Side-chain substitutions in a minibinder against a DUF1499 domain-containing protein

The starting design is an 86-residue minibinder that rests its β-sheet against helices of a DUF1499 domain-containing protein and pairs one of its strands with a strand of that target. All structures and binding effects described here are computational predictions, with no experimental measurement behind them.

Target sequence: MSACAGTQVPPYGIREGELPPCADARTCLSSHPDEREVAQADVLEYDGTRREGRSALAAVIQGFPGARIVSSHRTYLRVEFTGSVFREGDEFYFQSETMVDEVEFYFPPQRNIIHVRAAARAGPIDRDRGRDRFRALQTLIREYQDRSGQSSLRL

Starting design: MERVPIPETRDPYGVEFERFLVILRDENGRVLATATVLQYKDRIFLVWVSFVYPGKGPRGVARIVDSEEEALRVAEEAARRFARRR

The two are predicted to dock like this:
């Protein structure tokens, strides 16, 4: 049964200007440090303005297999992923899976970072699957922006 | 290879792109793999290769490259590499 209205807060979204930390490390990965100052994932990074970073993330996600954007705002994005990504050599591989991970991305002001929070739709999240996906996204964002910057011409 | 444009709904905060399906075949015309290629402005290409035939597994490879020729080379090499490892 999905969460209902009444006194419950929606399980996703920004609270007090931040993506909330994981209440239980078994249930999610978050780049936001918990009360013990422990983060379950690293932030993503981008170059340029926040708008440029938001566009780079969207570009990479729109081409990402098994990804479906379910909530889109100027500084926030929530995406469903139905596959895993892992690295072999200098390539990333996609593998189709039946589990769905919900992943949130938040662009705080005045920093060139993206906070991330991932939770499996059912059951505990696979930490390696989640972290590997974040690493792949980071690599693709960097490659995308590096190639976009080539139009600025360097000698 | 065969190239078929695929329209896509966009994220309003994203970038313009076109999406193509590329079909990779062997010398006998049998389909080895398909690749989804996104072409962004400034000649940026994202390539995801997926293997089509039963028994090849549900795997794919991704790269971002700066030309259509390189995108097609990546797709073809990935398909051949996967076929050899089976």
């Amino acid at each position: 049964m999905s969460a209902c209205a009444g006194t419950q807060v929606p399980p996703y979204g920004i609270r007090e200007g931040e993506l909330p930390p994981c209440a239980d490390a078994r249930t999610c990965l978050s780049s936001h440090p918990d009360e013990r100052e422990v983060a379950q994932a690293d932030v993503l990074e981008y170059d340029g303005t926040r708008r440029e970073g938001r566009s780079a993330l969207a570009a990479v996600i729109q081409g990402f297999p098994g990804a479906r954007i379910v909530s889109s705002h100027r500084t926030y994005l929530r995406v469903e992923f139905t596959g895993s990504v892992f690295r072999e050599g200098d390539e990333f591989y996609f593998q189709s899976e039946t589990m769905v991970d919900e992943v949130e991305f938040y662009f705080p002001p005045q920093r060139n970072i993206i906070h991330v929070r991932a939770a499996a739709r059912a059951g505990p999240i696979d930490r390696d699957r989640g972290r590997d996906r974040f690493r792949a996204l980071q690599t693709l964002i960097r490659e995308y922006q590096d190639r976009s910057g080539q139009s600025s011409l360097r000698l | 290879m065969e190239r078929v444009p695929i329209p896509e709904t966009r994220d309003p905060y994203g970038v313009e792109f076109e999406r193509f399906l590329v079909i990779l075949r062997d010398e006998n015309g049998r389909v080895l793999a398909t690749a989804t290629v996104l072409q962004y402005k400034d000649r940026i290409f994202l390539v995801w290769v997926s293997f089509v035939y039963p028994g090849k597994g549900p795997r794919g490879v991704a790269r971002i490259v700066d030309s259509e020729e390189e995108a097609l080379r990546v797709a073809e090499e990935a398909a051949r590499r996967f076929a050899r490892r089976r």

In the paired strands, binder G60 and A62 form backbone hydrogen bonds with target F94 and F92. Binder L38, Y40, L46 and W48 cover the target segment from A59 to P65, while binder I44 and I64 meet the target helix bearing Y144 and R147. A binder loop brings D11 and Y13 to target R54 and its neighbours. Each mutant is made from, and compared with, the current lead, meaning the best design so far.

The V52W variant of the binder is predicted to keep its affinity. Position 52 lies in the fourth strand, where neither valine nor the much larger tryptophan makes a lasting contact with the target. The added bulk appears to find no partner, and the starting design remains the current lead.

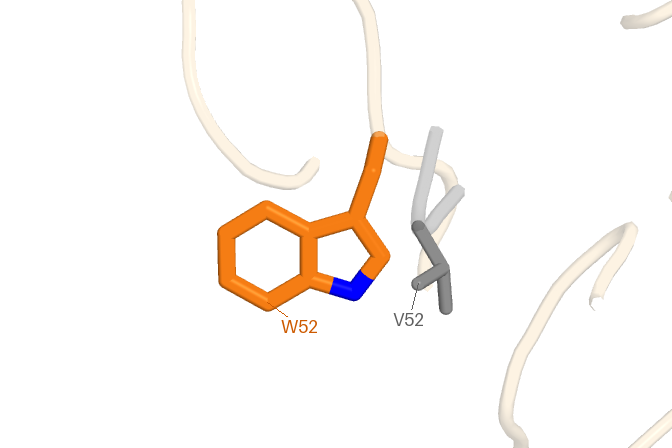
Close-up of V52W, with the old side chain gray and the new one orange; target residues, blue in these close-ups, are too distant to appear here. Only one of the repeated predictions is pictured each time, with dashes for its possible hydrogen bonds; some don't hold up in repeat predictions, and the text doesn't count them.

Our model suggests that R10K does not affect recognition of the target. The arginine in this binder loop only grazes target Q62, and lysine does the same while preserving the positive charge. The mutation is not kept.

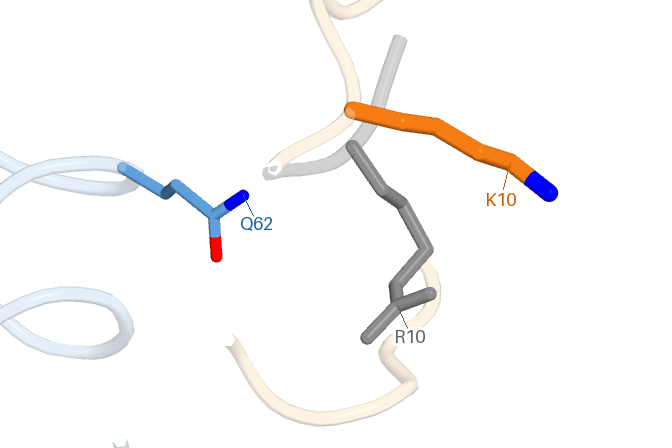
Binder mutation R10K beside target Q62.

Should the binder carry R81E, its affinity for the target is expected to hold steady. R81, on the binder's helix, forms a salt bridge with target E91, whereas glutamate has no stable contact. That even a charge reversal is tolerated suggests the bridge contributes little, as is common for ion pairs that compete with water. The current lead retains R81.

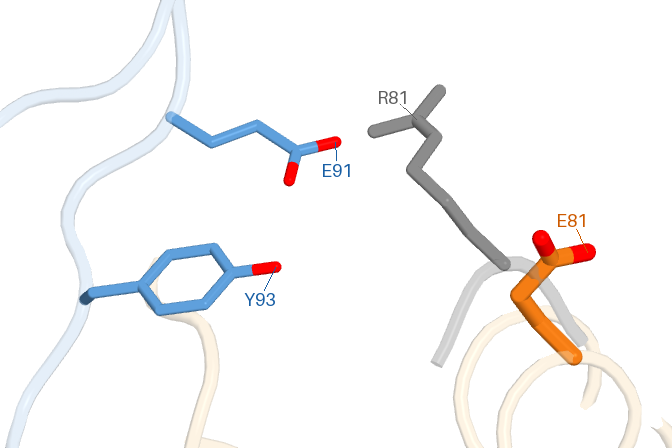
Binder mutation R81E with target E91 and Y93.

The Y40E variant keeps its modelled affinity. In the third strand, tyrosine lies against target A59 and Y144 and donates a hydrogen bond to the A59 backbone. Glutamate gives up A59 but still touches Y144 and now hydrogen-bonds to it, while binder F17 picks up a contact with A59. These changes may offset one another, and Y40 stays.

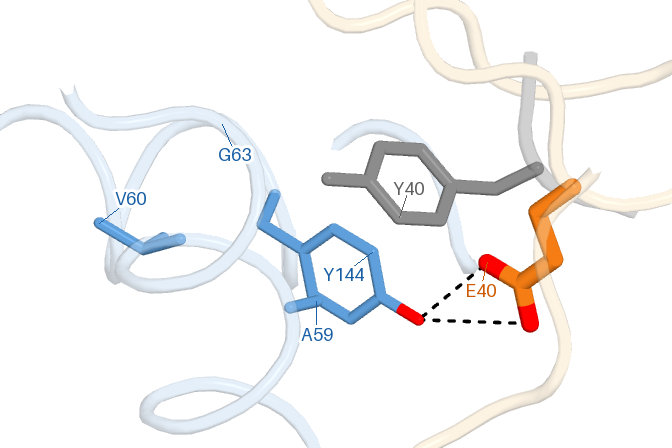
Binder mutation Y40E with target A59, V60, G63 and Y144.

Our model suggests that R43Y enhances recognition of the target. The arginine at this loop position has no persistent partner, whereas tyrosine rests against target S151. The ring plausibly extends the interface, and removing a positive charge near target R147 may also help. This mutant becomes the current lead, so Y43 is carried forward.

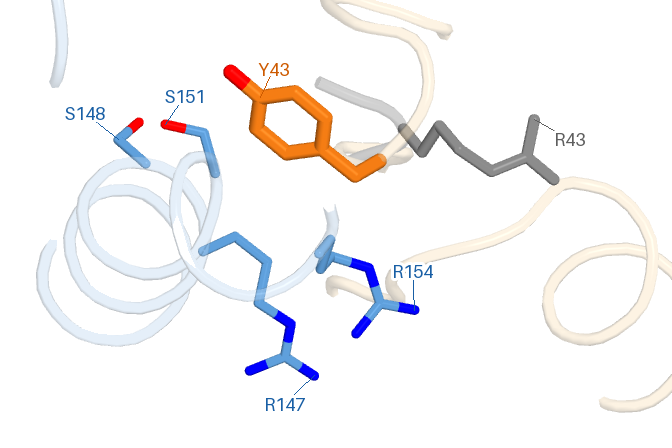
Binder mutation R43Y with target R147, S148, S151 and R154.

Should the binder carry Y13F, its affinity is predicted to stay level. Phenylalanine occupies the same site as the loop tyrosine, among target R54, S72, H73 and R74, which suggests that the hydroxyl is dispensable. A hydrogen bond from its backbone to target S55 and a contact between binder F82 and target Y93 also appear, without evident benefit. The current lead is unchanged.

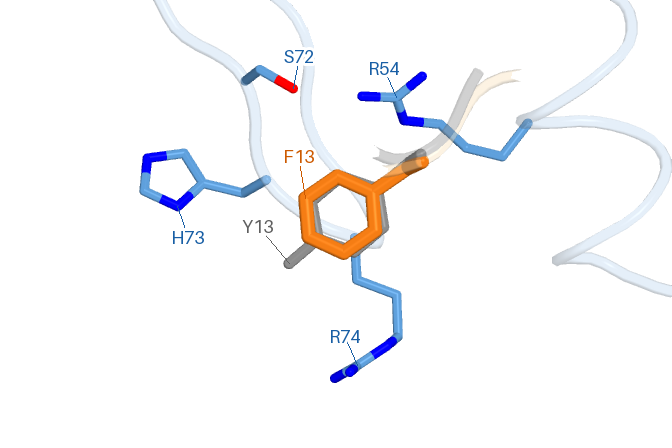
Binder mutation Y13F with target R54, S72, H73 and R74.

The D11L variant is predicted to lose affinity. In the same loop, aspartate forms a salt bridge with target R54, hydrogen-bonds to S72 and sits against A58 and I69. Leucine exchanges all of this for a contact with target Q62. Its hydrocarbon side chain can satisfy neither a charge nor a hydroxyl, which probably explains the loss, and D11 is retained.

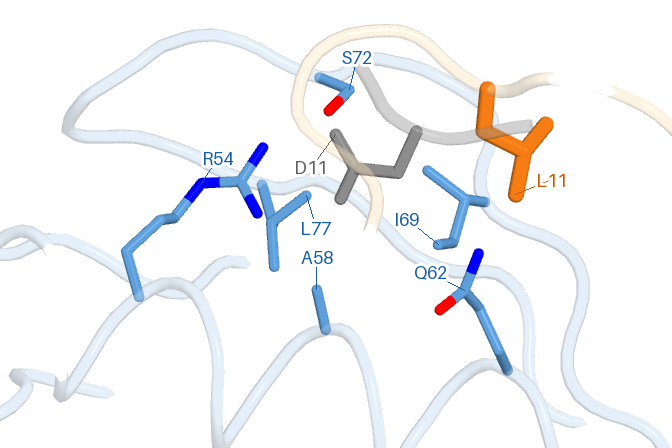
Binder mutation D11L with target R54, A58, Q62, I69 and S72.

Our model suggests that R63Y leaves recognition of the target unchanged. In the fifth strand, arginine only brushes target E143, while tyrosine lies against target E91 and hydrogen-bonds to it. Elsewhere, binder W48 gains contacts with target G63 and L140, and binder D66 forms a salt bridge with target R147. However, binder V15 and R59 lose their contacts with target A59 and F86, respectively. The gains and losses seem to balance, and the mutation is set aside.

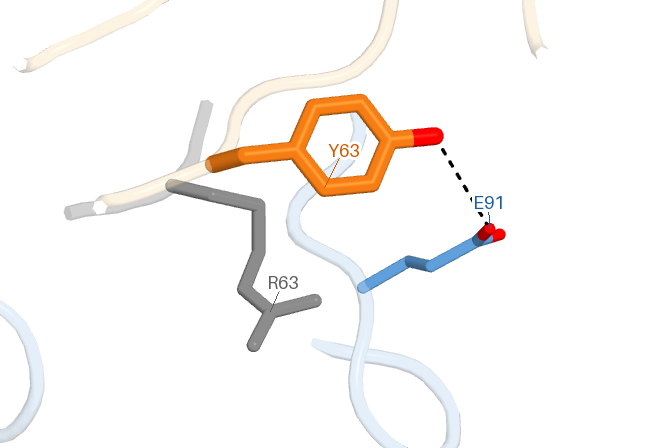
Binder mutation R63Y beside target E91.

With G57L, the binder's affinity for the target is expected to hold steady. This loop glycine skims target Q95 and S96, and leucine makes fuller contact with both and with E97. Salt bridges also form from binder R63 to target E91 and from binder D66 to target R147. The contacts do not explain why these additions bring no gain. G57 remains.

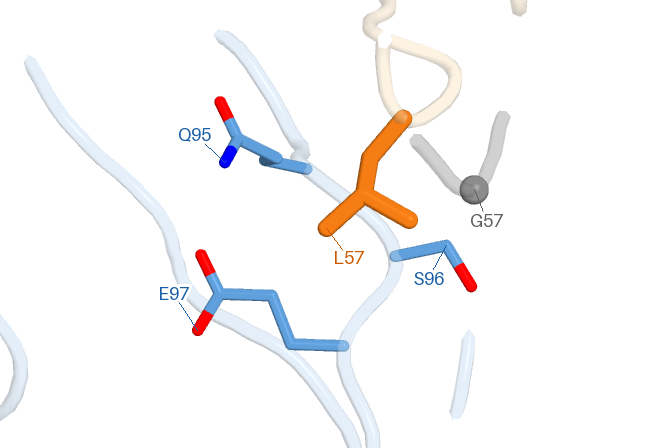
Binder mutation G57L with target Q95, S96 and E97.

The W48A variant gains predicted affinity. In the current lead, this fourth-strand tryptophan touches target P65 and F94, and alanine keeps only P65. A lost contact does not itself account for an improvement, but one possibility is that the bulky indole crowds the interface and a methyl group lets the sheet settle more comfortably. A48 joins Y43 in the new current lead.

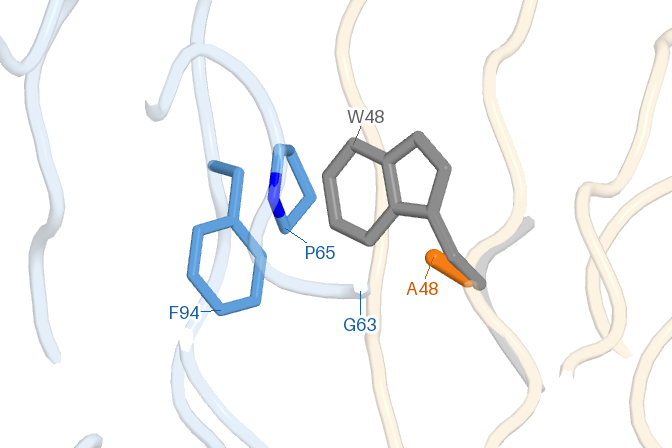
Binder mutation W48A with target G63, P65 and F94.

Our model suggests that I44L has no appreciable effect on recognition. At this fourth-strand position, both isomers lie against target Y144, R147 and S148. The site appears to accept an aliphatic side chain of this size with either branching pattern, and I44 is left in place.

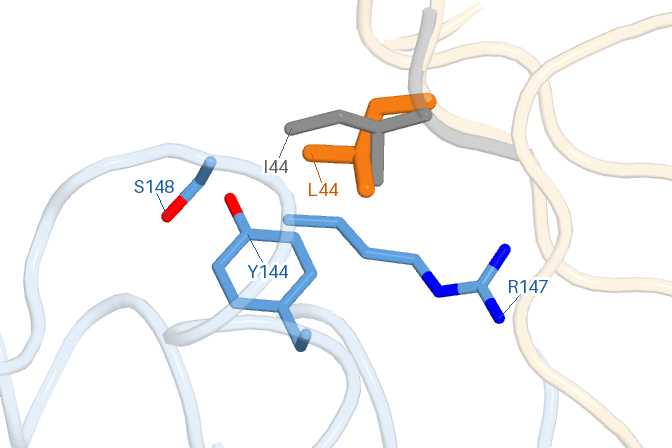
Binder mutation I44L with target Y144, R147 and S148.

Should the binder carry V61T, its affinity for the target is predicted to rise. Valine, in the fifth strand, makes only glancing contact with target F92 and F94 in the current lead. Threonine hydrogen-bonds to the backbone of target F92 and rests against Y93. It preserves the β-branched shape that suits a strand, and its hydroxyl probably reinforces the pairing between the two proteins. The current lead now carries Y43, A48 and T61.

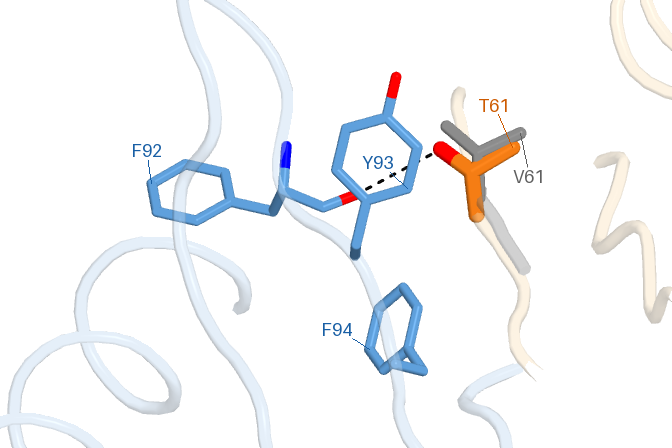
Binder mutation V61T with target F92, Y93 and F94.

The I64R variant suffers a large loss of predicted affinity. Further along the fifth strand, isoleucine nestles against target L140, E143 and R147, and its backbone hydrogen-bonds to the latter two. The mutant cannot be placed reliably on the target, so its contacts are unknown. A long, charged side chain may be poorly accommodated between nonpolar L140 and positive R147. The mutation is rejected.

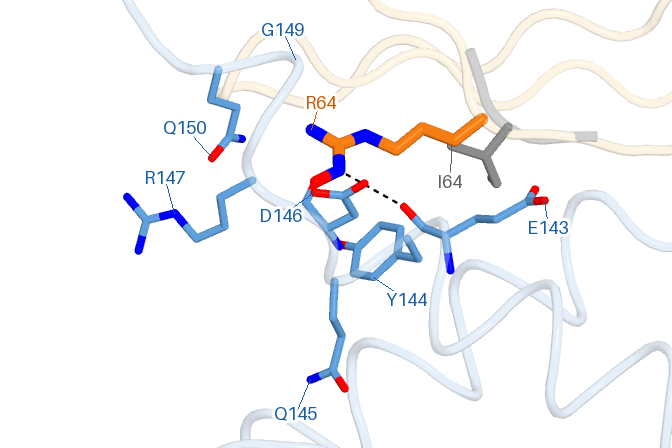
Binder mutation I64R with target residues including E143, Y144 and R147.

Our model suggests that L46V severely hinders recognition of the target. Both side chains touch target G63 from the fourth strand, but the surrounding interface changes. Binder Y13 loses its backbone hydrogen bond to target S55, and binder V15 and I44 lose contact with target A59 and R147, respectively, although binder Y40 gains a hydrogen bond to target Q62. Since glycine offers no side chain, leucine's longer reach may be needed to meet it without shifting the sheet. L46 is retained.

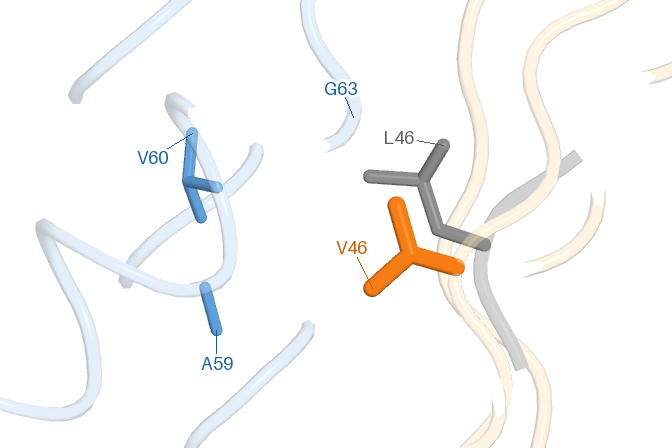
Binder mutation L46V with target A59, V60 and G63.

If the binder carries I64V, its computed affinity holds steady. Valine preserves the backbone hydrogen bonds to target E143 and R147 and still lies against E143, while trading packing with L140 and R147 for Y144. Binder Y43 gains a hydrogen bond to target S151, whereas binder Y13 loses its bond to target S55 and binder T61 parts from target Y93. Set beside the arginine mutant, this suggests that the site tolerates a smaller residue that remains nonpolar and branched. The current lead keeps I64.

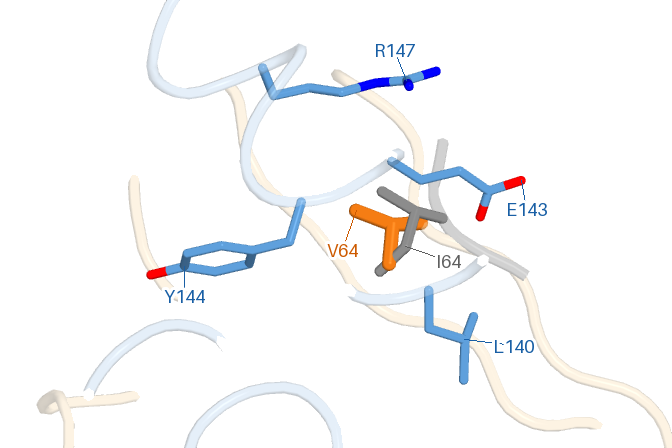
Binder mutation I64V with target L140, E143, Y144 and R147.

The F45N variant is predicted to lose much of its affinity. Neither residue at this fourth-strand position holds a contact with the target, so the effect is presumably indirect. Binder V15 separates from target S55 and A59, and binder R59 from target F86, while binder E70 gains a salt bridge with target R147. Phenylalanine may support the binder's own core, a role that small, polar asparagine would fill poorly. F45 stays.

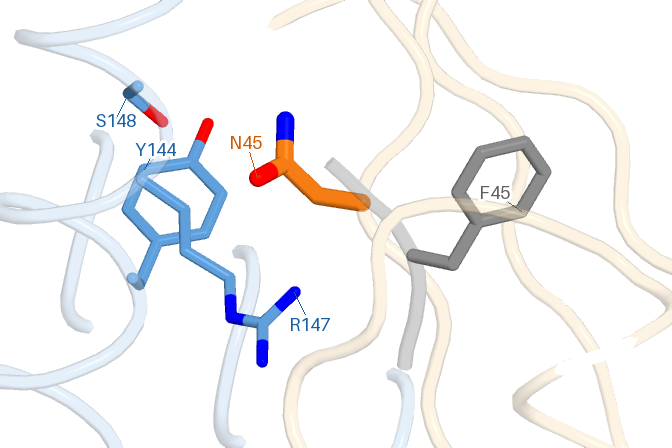
Binder mutation F45N with target Y144, R147 and S148.

Our model suggests that V15E hinders recognition of the target. This loop valine sits against target S55 and A59, whereas glutamate only grazes S55 and Y144, and the backbone hydrogen bond from binder Y13 to target S55 disappears. A carboxylate is costly to remove from water, and this small, uncharged patch probably offers little in return. The mutation is discarded.

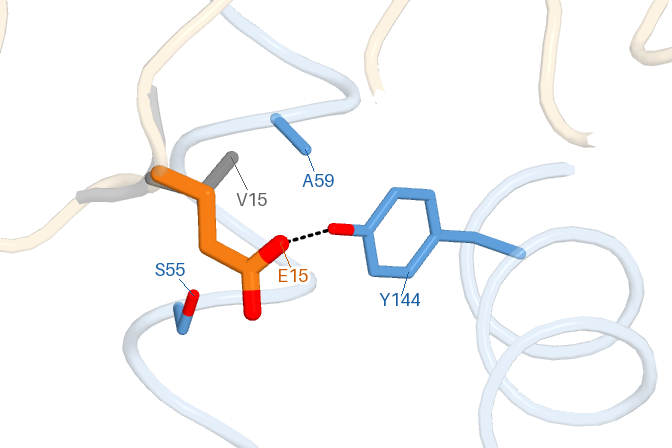
Binder mutation V15E with target S55, A59 and Y144.

Should the binder carry L38R, its affinity is expected to fall sharply. Like the leucine it replaces in the third strand, arginine covers target Q62 and G63, and it adds a hydrogen bond to the Q62 backbone. However, binder D11 loses contact with target I69, and binder F17 with target Q62. The cost of accommodating a charge and disturbing the binder loop may far outweigh the new bond. L38 is retained.

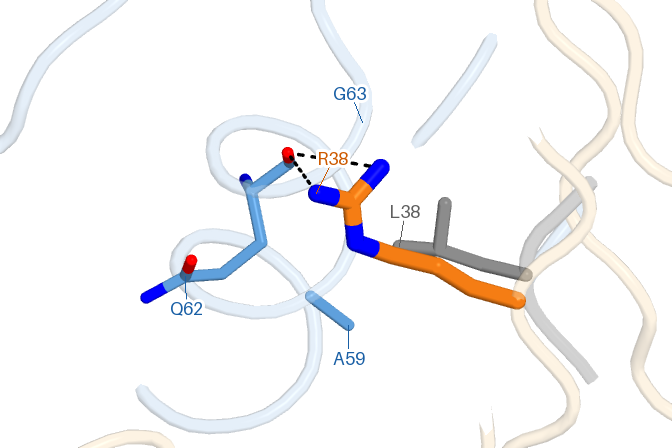
Binder mutation L38R with target A59, Q62 and G63.

The best design overall combines R43Y, W48A and V61T. It is predicted to bind far better than the starting design, and its interface is modelled with confidence.

Final design: MERVPIPETRDPYGVEFERFLVILRDENGRVLATATVLQYKDYIFLVAVSFVYPGKGPRGTARIVDSEEEALRVAEEAARRFARRR

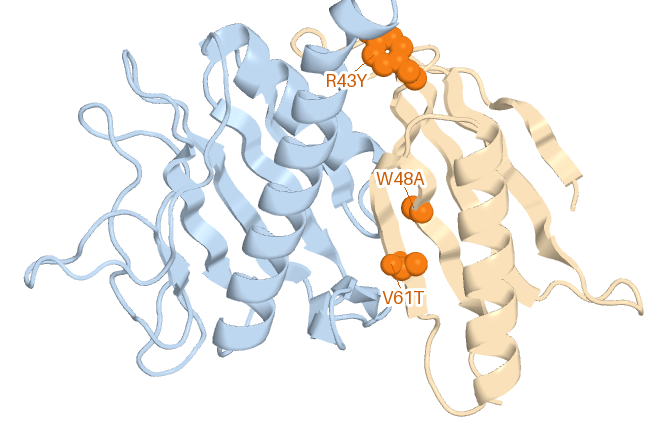
The whole final complex, with the target pale blue, the binder pale orange and the side chains that differ from the start as orange spheres.

Against this target, the predictions favour a binder that presents aliphatic side chains to the helices and hydrogen bonds to the strand edge. Leucines at binder positions 38 and 46 suit the surface around target G63. The target helix running through L140, Y144 and R147 accepts isoleucine or leucine at binder position 44 and isoleucine or valine at 64, with a tyrosine at 43 alongside. Threonine is preferred to valine at binder position 61, where it reaches the target F92 backbone, and alanine to tryptophan at 48, facing target P65. In the binder loop, the favoured residues are aspartate at 11 for target R54 and S72, an aromatic ring at 13 and nonpolar valine at 15.

The predictions argue against placing arginine at binder position 38 or 64, glutamate at 15 or leucine at 11. They also disfavour shortening binder L46 and replacing F45 with a small polar residue, even though F45 has no lasting contact with the target. The salt bridge from binder position 81 appears dispensable, and extra contacts from positions 57 and 63 bring no predicted gain.